A nanobody against a HicA family toxin

A phenylalanine on one of the target's helices stands out at this site, with the nanobody's CDR3 loop gathered around its ring. The target is a bacterial addiction module toxin of the HicA family. Structures and outcomes alike are computed, with each effect coming from a comparison of predicted interfaces rather than a measurement.

Target: MKAVCGKAFTRVLERHGWKLLRMKGSHDVYAKEGSVVRLSVPVHGNKPMRKGLLSFFLKMAGFSQKDLG

Starting nanobody: QVQLVESGGGSVQAGGSLRLSCVASGDIDGIEISGWFRQAPGKEREGVAALNWDDGSTYYADSVKGRFTVSLDNAKNTVYLQMNSLKPEDTALYYCAATTVMVLGNPLRLETLYWGQGTQVTVSA

Computed backbone of the complex, before any changes:
């Protein structure tokens, strides 16, 4: 699995129609029109997200590894 | 990473009460929903109650509605399950769960990311 920091992942989300809904502590919460899902993405500089968390976000957003590119 | 630690389980007679606690630690800023699930021997795990950490909304399975109350103490990062009017059917291993993903609608069917170890509740007739 490709290592991705929170900020990089939020850019992927924005490219796919997700928008920042709110900020909560060190997390940015994203929503997409027509989706019942909200994603609370940790943003800690360039620190990569843990693999389990990234995999979970990909699943919930309907993305594959290709979408990270 | 979020760690969840349950406590408060035990044995009571039917009609009794117990209060379960779940202390969250680690990267808790990302928790959107916490919930309680239970599993009786030979049965599938089922959602019992859930709470949205942002707005305080609560959700309950029909089988416990009116008897159980879920609440959050933000200062202690602790989610409680107050269980009243307990029945033998409530006997199960109770798990605390939390997720960084909110699904609108019924969060008792949410994809959970973090689980506690479970605490046993036994209700005798």
């Amino acid at each position: 699995m490709k290592a991705v920091c929170g900020k990089a992942f939020t850019r992927v989300l924005e490219r796919h129609g997700w928008k920042l809904l709110r900020m909560k502590g060190s997390h940015d919460v994203y929503a997409k029109e027509g989706s019942v899902v909200r994603l609370s993405v940790p943003v800690h500089g360039n620190k990569p997200m843990r693999k389990g968390l990234l995999s979970f976000f990909l699943k919930m957003a309907g993305f594959s590894q290709k979408d990270l590119g | 990473q979020v760690q969840l630690v349950e406590s408060g389980g035990g044995s009571v007679q039917a009609g009794g009460s117990l209060r379960l606690s779940c202390v969250a630690s680690g990267d808790i800023d990302g928790i959107e929903i916490s919930g309680w699930f239970r599993q009786a021997p030979g049965k599938e795990r089922e959602g019992v109650a859930a709470l949205n950490w942002d707005d305080g909304s609560t959700y309950y399975a029909d089988s416990v509605k009116g008897r159980f109350t879920v609440s959050l103490d933000n200062a202690k990062n602790t989610v409680y399950l107050q269980m009243n009017s307990l029945k033998p059917e409530d006997t199960a291993l109770y798990y605390c769960a939390a997720t960084t993903v909110m699904v609108l609608g019924n969060p008792l069917r949410l994809e959970t990311l973090y689980w506690g170890q479970g605490t046993q509740v036994t209700v005798s007739a």

Numbering runs sequentially along each chain, with no antibody scheme. Binder residues 100, 102 and 104 pair their backbones with target Ser40, Arg38 and Val36, while CDR3 side chains cover the helix bearing that phenylalanine, Phe56. CDR1 and CDR2 reach toward target Arg22, Lys24 and His27. This is the first working design, and each mutant is built on and judged against the working design of the moment.

With Gly30→Leu/Val103→Arg, the binder is predicted to hold the target less avidly. Originally, Gly30 makes a backbone hydrogen bond to target Ser40 and Val103 rests against target Val36. The mutant cannot be placed reliably, and either of the bulkier side chains could be responsible.

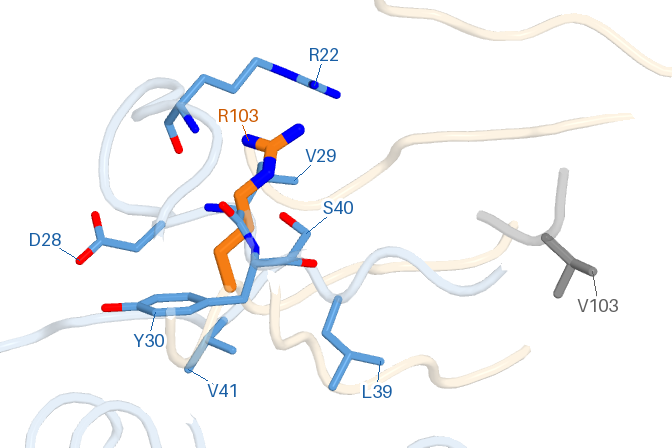
Val103→Arg, laid onto the earlier pose near target Arg22, Val29, Leu39 and Ser40, with the old side chain gray, the new one orange and target residues blue. Each close-up shows one of several predicted models, with close polar atoms joined by dashes; the text counts only contacts that most of the models share.

If Leu104→Thr is engineered in, the target is expected to find the binder a looser partner. Leu104 both pairs backbones with target Val36 and leans on it. Threonine's position is uncertain, but a shorter, polar side chain plausibly covers that valine less well.

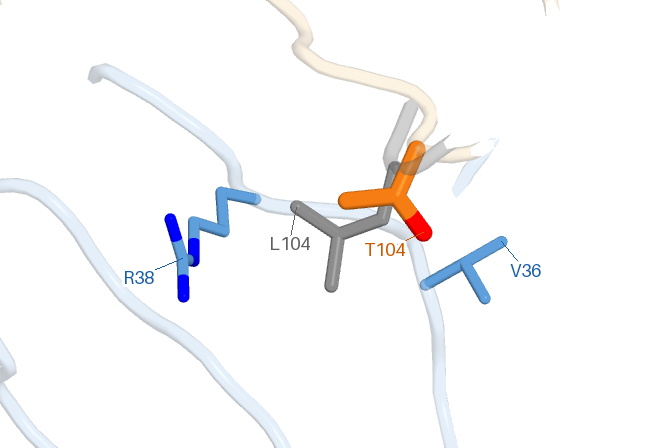
Leu104→Thr beside target Val36 and Arg38.

Glu111→Ser is predicted to be detrimental to binding. The glutamate lies across target Phe56 and Met60 and forms a salt bridge with Lys59. No dependable pose emerges for the mutant, though serine has neither the reach nor the charge to do the same job.

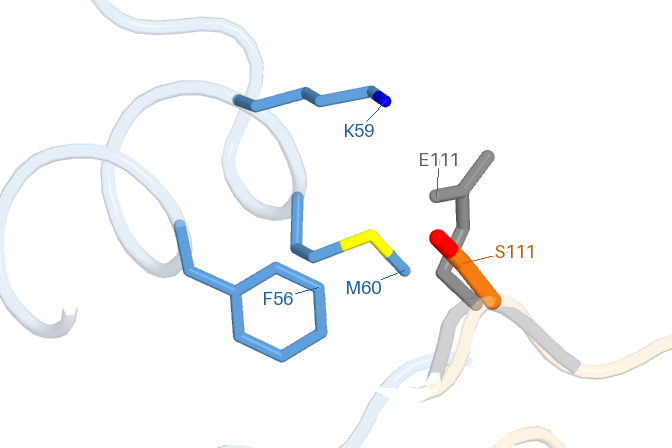
Glu111→Ser with target Phe56, Lys59 and Met60.

Should Leu113→Val be made, modelled recognition of the target deteriorates. Leu113 sits against the ring of target Phe56. Valine is also hydrophobic but may fall short of the ring, which the uncertain pose leaves unconfirmed.

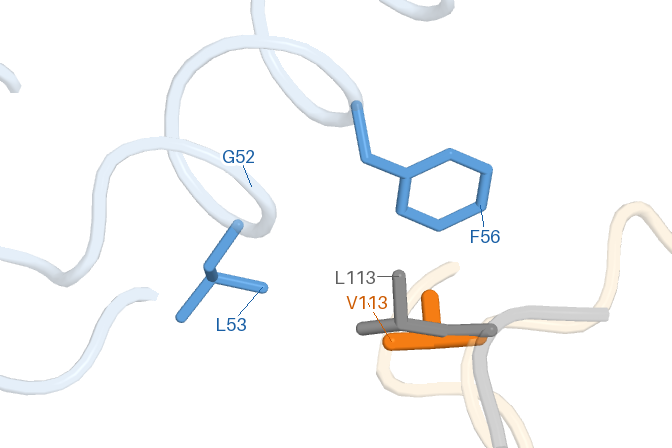
Leu113→Val near target Gly52, Leu53 and Phe56.

If Gly30→Ser is introduced, predicted binding weakens. The model is too uncertain to show whether the backbone hydrogen bond to target Ser40 survives. That even serine is costly suggests tight space, or a backbone conformation best suited to glycine.

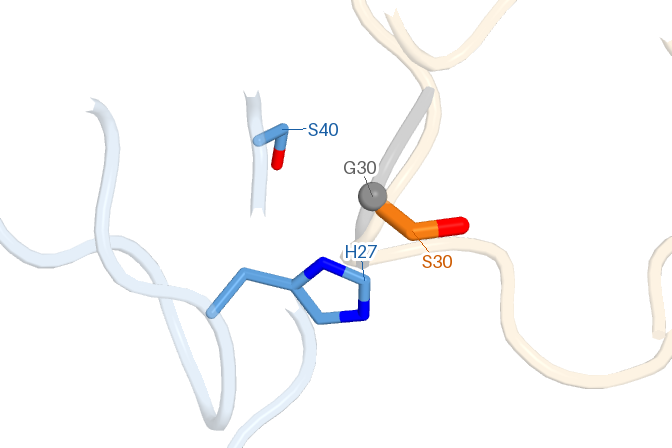
Gly30→Ser, laid onto the earlier pose, with target His27 and Ser40.

With Thr100→Ile/Leu104→Phe, the binder is expected to bind less avidly. The original residues hold opposite ends of the backbone pairing, at target Ser40 and Val36. Added bulk might disturb that pairing, but the mutant has no settled pose and the two mutations cannot be separated.

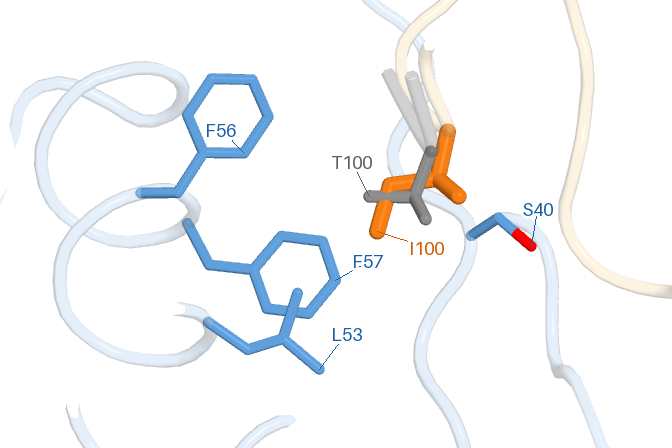
Thr100→Ile among target Ser40, Leu53, Phe56 and Phe57.

Engineering in Leu104→Glu gives the target a looser predicted partner. The new geometry is unresolved, but a carboxylate would be a poor substitute for leucine against target Val36. Together with the threonine result, this suggests a preference for a nonpolar side chain here.

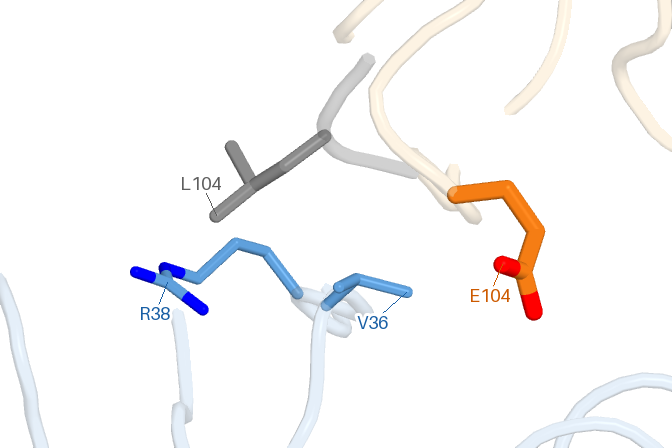
Leu104→Glu, laid onto the earlier pose, beside target Val36 and Arg38.

Applied to this binder, Val101→Thr is predicted to harm binding. Val101 nestles among target Leu39, Phe56, Phe57 and Met60. Threonine has almost the same shape, so the likely cost is putting a hydroxyl in a greasy pocket, although its actual placement is in doubt.

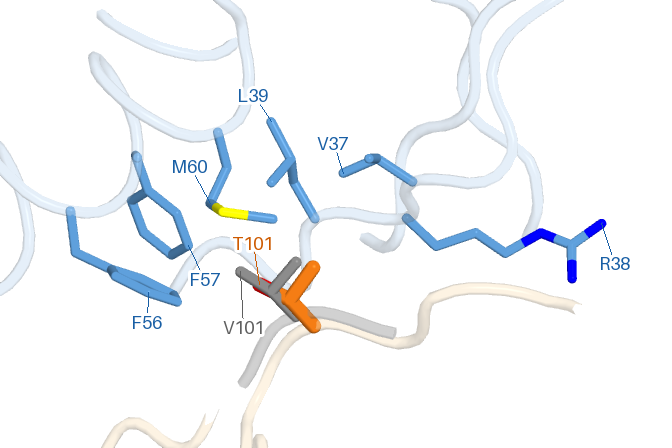
Val101→Thr among target Leu39, Phe56, Phe57 and Met60.

Should Gly30→Pro be made, recognition is expected to deteriorate, again without a trustworthy pose. Proline restricts the backbone and removes its amide hydrogen just where glycine bonds to target Ser40. Like the serine and leucine mutants, this fits a loop that depends on glycine. The starting sequence remains the working design.

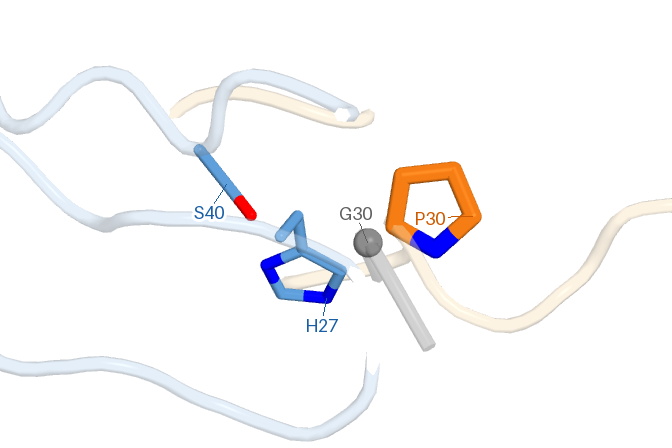
Gly30→Pro with target His27 and Ser40.

If Met102→Ser/Glu111→Pro is introduced, predicted binding improves, and this becomes the working design. Ser102 keeps the backbone bond to target Arg38 but gives up methionine's packing there. Pro111 still touches target Met60 but loses Phe56 and the Lys59 salt bridge. Meanwhile binder Thr100 gains contact with target Phe57, and binder Val103 with target Val37. Perhaps the loop settles better overall, though neither mutation can be credited alone.

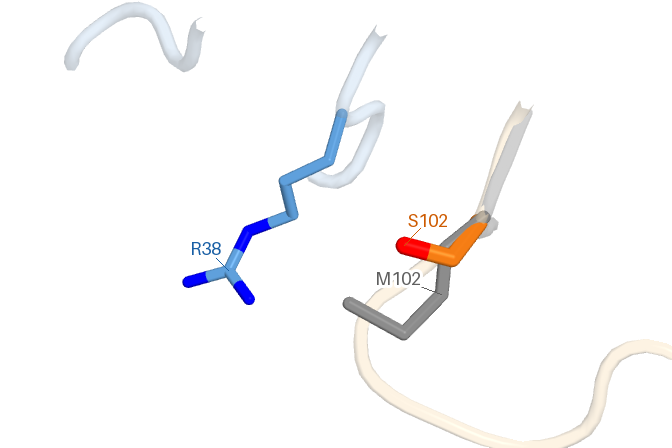
Met102→Ser beside target Arg38.

With Leu104→Phe/Thr112→Val, the modelled binder holds the target less avidly. Phe104 keeps leucine's backbone bond to target Val36 and its packing against Val36 and Arg38. Thr112 only grazes target Phe56, and Val112 makes no consistent contact. These small differences do not explain the loss.

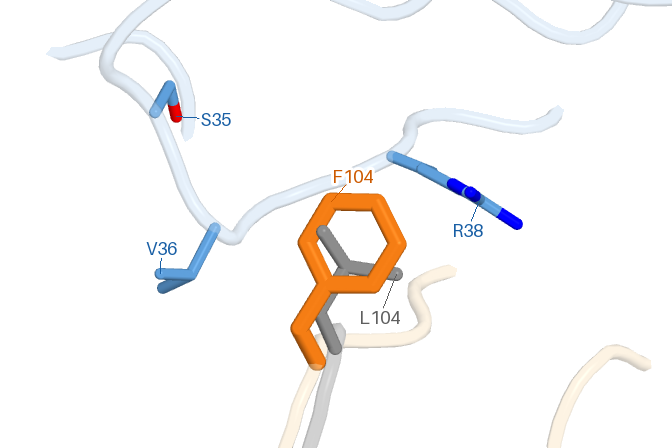
Leu104→Phe near target Ser35, Val36 and Arg38.

If Asp29→Ser/Tyr114→Glu is engineered in, the target is predicted to find a looser partner. In the working design, Asp29 makes a backbone hydrogen bond to target Lys24, and Tyr114 brushes target Leu53. Losing an acid near the lysine or adding one near the leucine could each hurt, and there is no reliable pose to help decide.

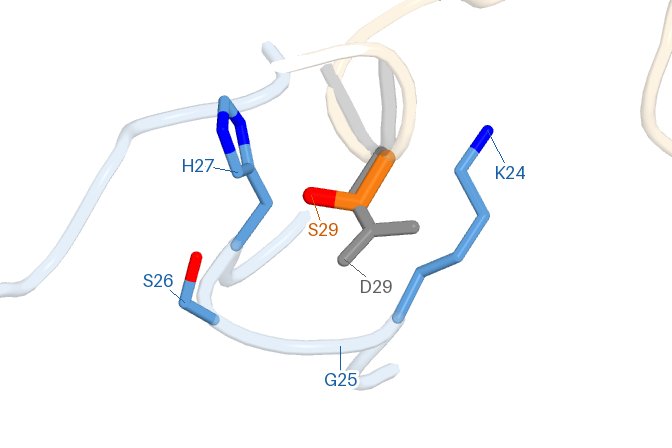
Asp29→Ser beside target Lys24, Gly25, Ser26 and His27.

Thr100→Phe is predicted to be strongly beneficial and is carried forward. Threonine pairs backbones with target Ser40 and touches Phe57. Phenylalanine preserves both interactions and also reaches target His27 and Leu53. This single mutation owns the gain, probably because its ring fills an aromatic and aliphatic hollow that threonine leaves largely empty.

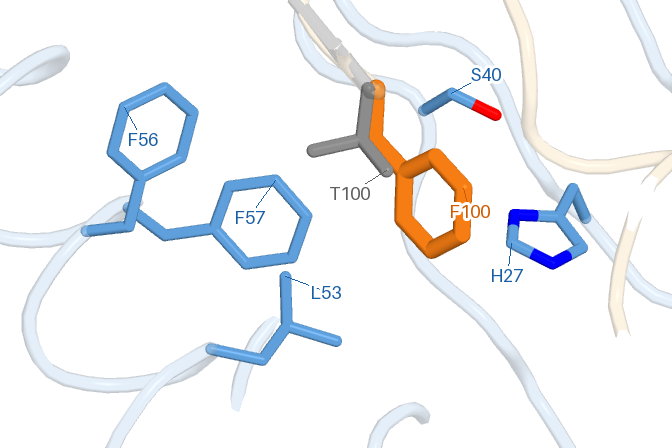
Thr100→Phe among target His27, Ser40, Leu53, Phe56 and Phe57.

Should Asp27→Tyr be made, computed recognition deteriorates sharply. Binder Asp27 lies against target His27 and hydrogen bonds to it, whereas tyrosine loses both interactions and merely skims target Lys47. A short carboxylate seems to meet the imidazole in a way the long phenol cannot.

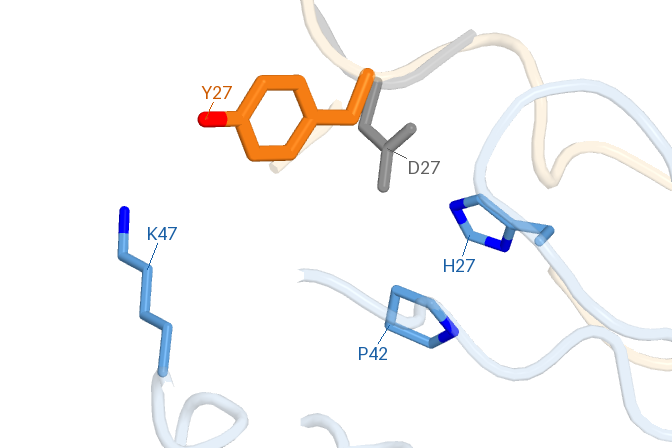
Asp27→Tyr with target His27, Pro42 and Lys47.

If Glu32→Leu/Ser102→Asn is introduced, binding is expected to weaken. Leu32 keeps contact with target Ser40 and adds Arg38, but forfeits glutamate's salt bridges to Arg22 and Lys24. Asn102 retains the backbone bond to target Arg38 and adds packing there. Elsewhere, binder Asp54 trades packing against target Arg22 for a bridge to Lys24, binder Phe100 gains packing against Ser40, and binder Asp29 loses its bond to Lys24. Removing an acid from beside this basic patch is a plausible cause, but it is not tested alone.

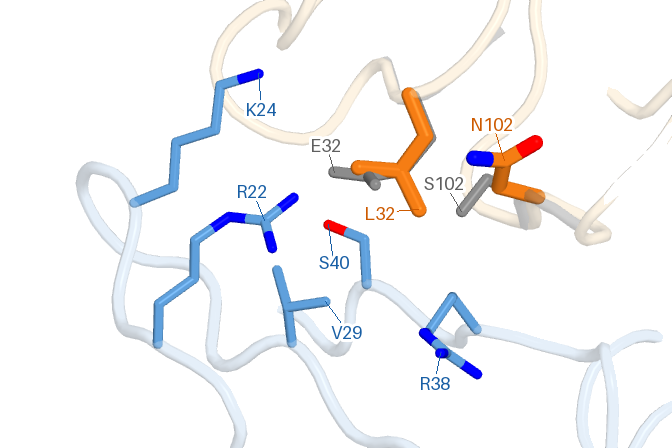
Glu32→Leu/Ser102→Asn with target Arg22, Lys24, Val29, Arg38 and Ser40.

With Asp54→Glu, the binder is predicted to bind more avidly, and the mutation joins the working design. Both acids rest against target Arg22 and form a salt bridge with it, while binder Asp29 and Glu32 now lose their links to target Lys24. The extra methylene may allow a more comfortable approach to the arginine, but the contacts alone do not account for the gain.

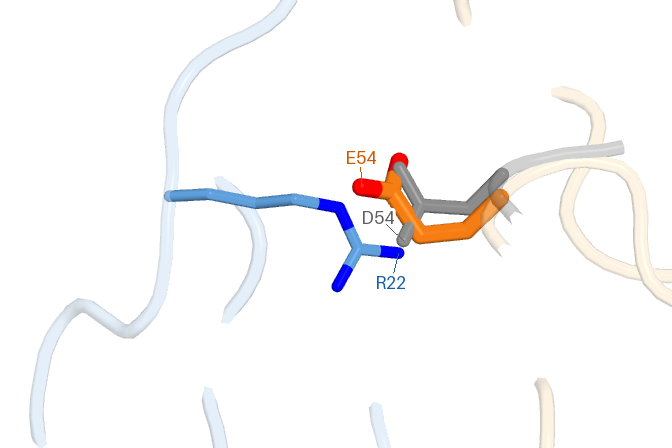
Asp54→Glu beside target Arg22.

Engineering in Pro111→Glu/Thr112→Met gives the target a tighter predicted partner, and both mutations are kept. Where proline touches only target Met60, the restored glutamate also recovers Phe56 and the Lys59 salt bridge. Met112 has no lasting target contact in place of threonine's light touch on Phe56, and binder Gln1 loses a hydrogen bond to target Arg50. Glutamate offers the readier explanation, although an indirect contribution from methionine remains possible.

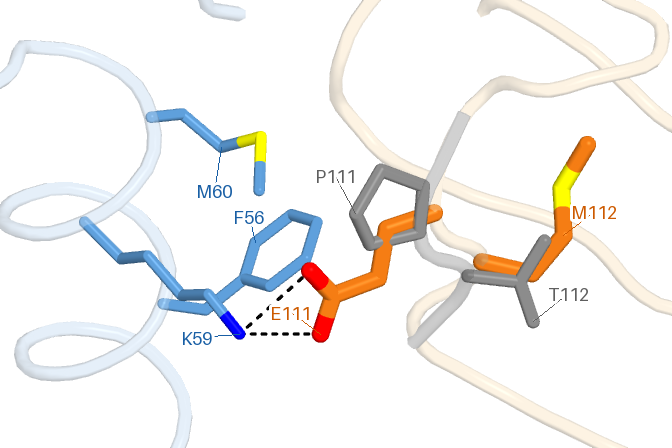
Pro111→Glu/Thr112→Met with target Phe56, Lys59 and Met60.

Applied to this binder, Asp27→Ser is predicted to be detrimental and is not kept. Serine loses the hydrogen bond and packing with target His27 and finds no steady replacement. Binder Ile31 gains a backbone hydrogen bond and Glu32 a salt bridge, both to target Lys24, apparently without compensating. With both a larger and a smaller residue faring worse, aspartate's particular fit to the histidine seems to matter.

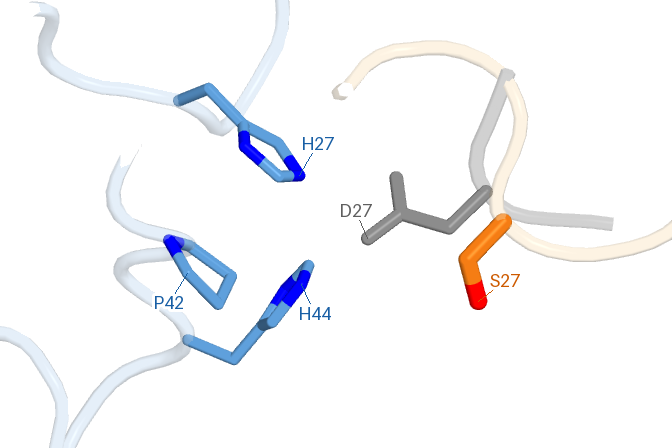
Asp27→Ser with target His27, Pro42 and His44.

The best design overall carries Asp54→Glu/Thr100→Phe/Met102→Ser/Thr112→Met, with Glu111 back as it began. Its interface is modelled with confidence, and its predicted binding is far better than that of the starting nanobody.

Final design: QVQLVESGGGSVQAGGSLRLSCVASGDIDGIEISGWFRQAPGKEREGVAALNWEDGSTYYADSVKGRFTVSLDNAKNTVYLQMNSLKPEDTALYYCAATFVSVLGNPLRLEMLYWGQGTQVTVSA

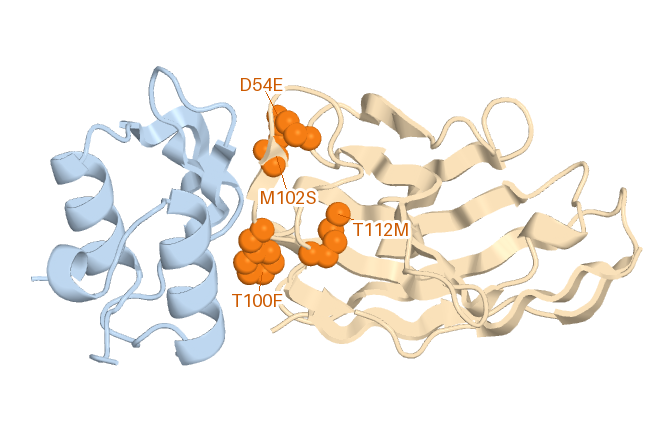
The whole final complex, with the target pale blue, the binder pale orange and the side chains that differ from the start as orange spheres.

The predictions favor a CDR3 that pairs its backbone with target Val36, Arg38 and Ser40 while covering the neighboring helix with hydrophobic side chains. On the binder, that means an aromatic ring at 100, the clearest single gain, with valine in the pocket at 101 and leucines at 104 and 113. Position 102 can make its backbone bond with only a serine, and Met112 has no demonstrated role of its own.

Around that core, the predictions favor acids: Asp27 for target His27, Glu32 and Glu54 for target Arg22, and Glu111 for target Lys59 and the helix surface beside it. They argue against replacing Gly30 or Asp27, putting polar groups at 101 or 104, shortening Leu113, or trimming Glu111 to serine.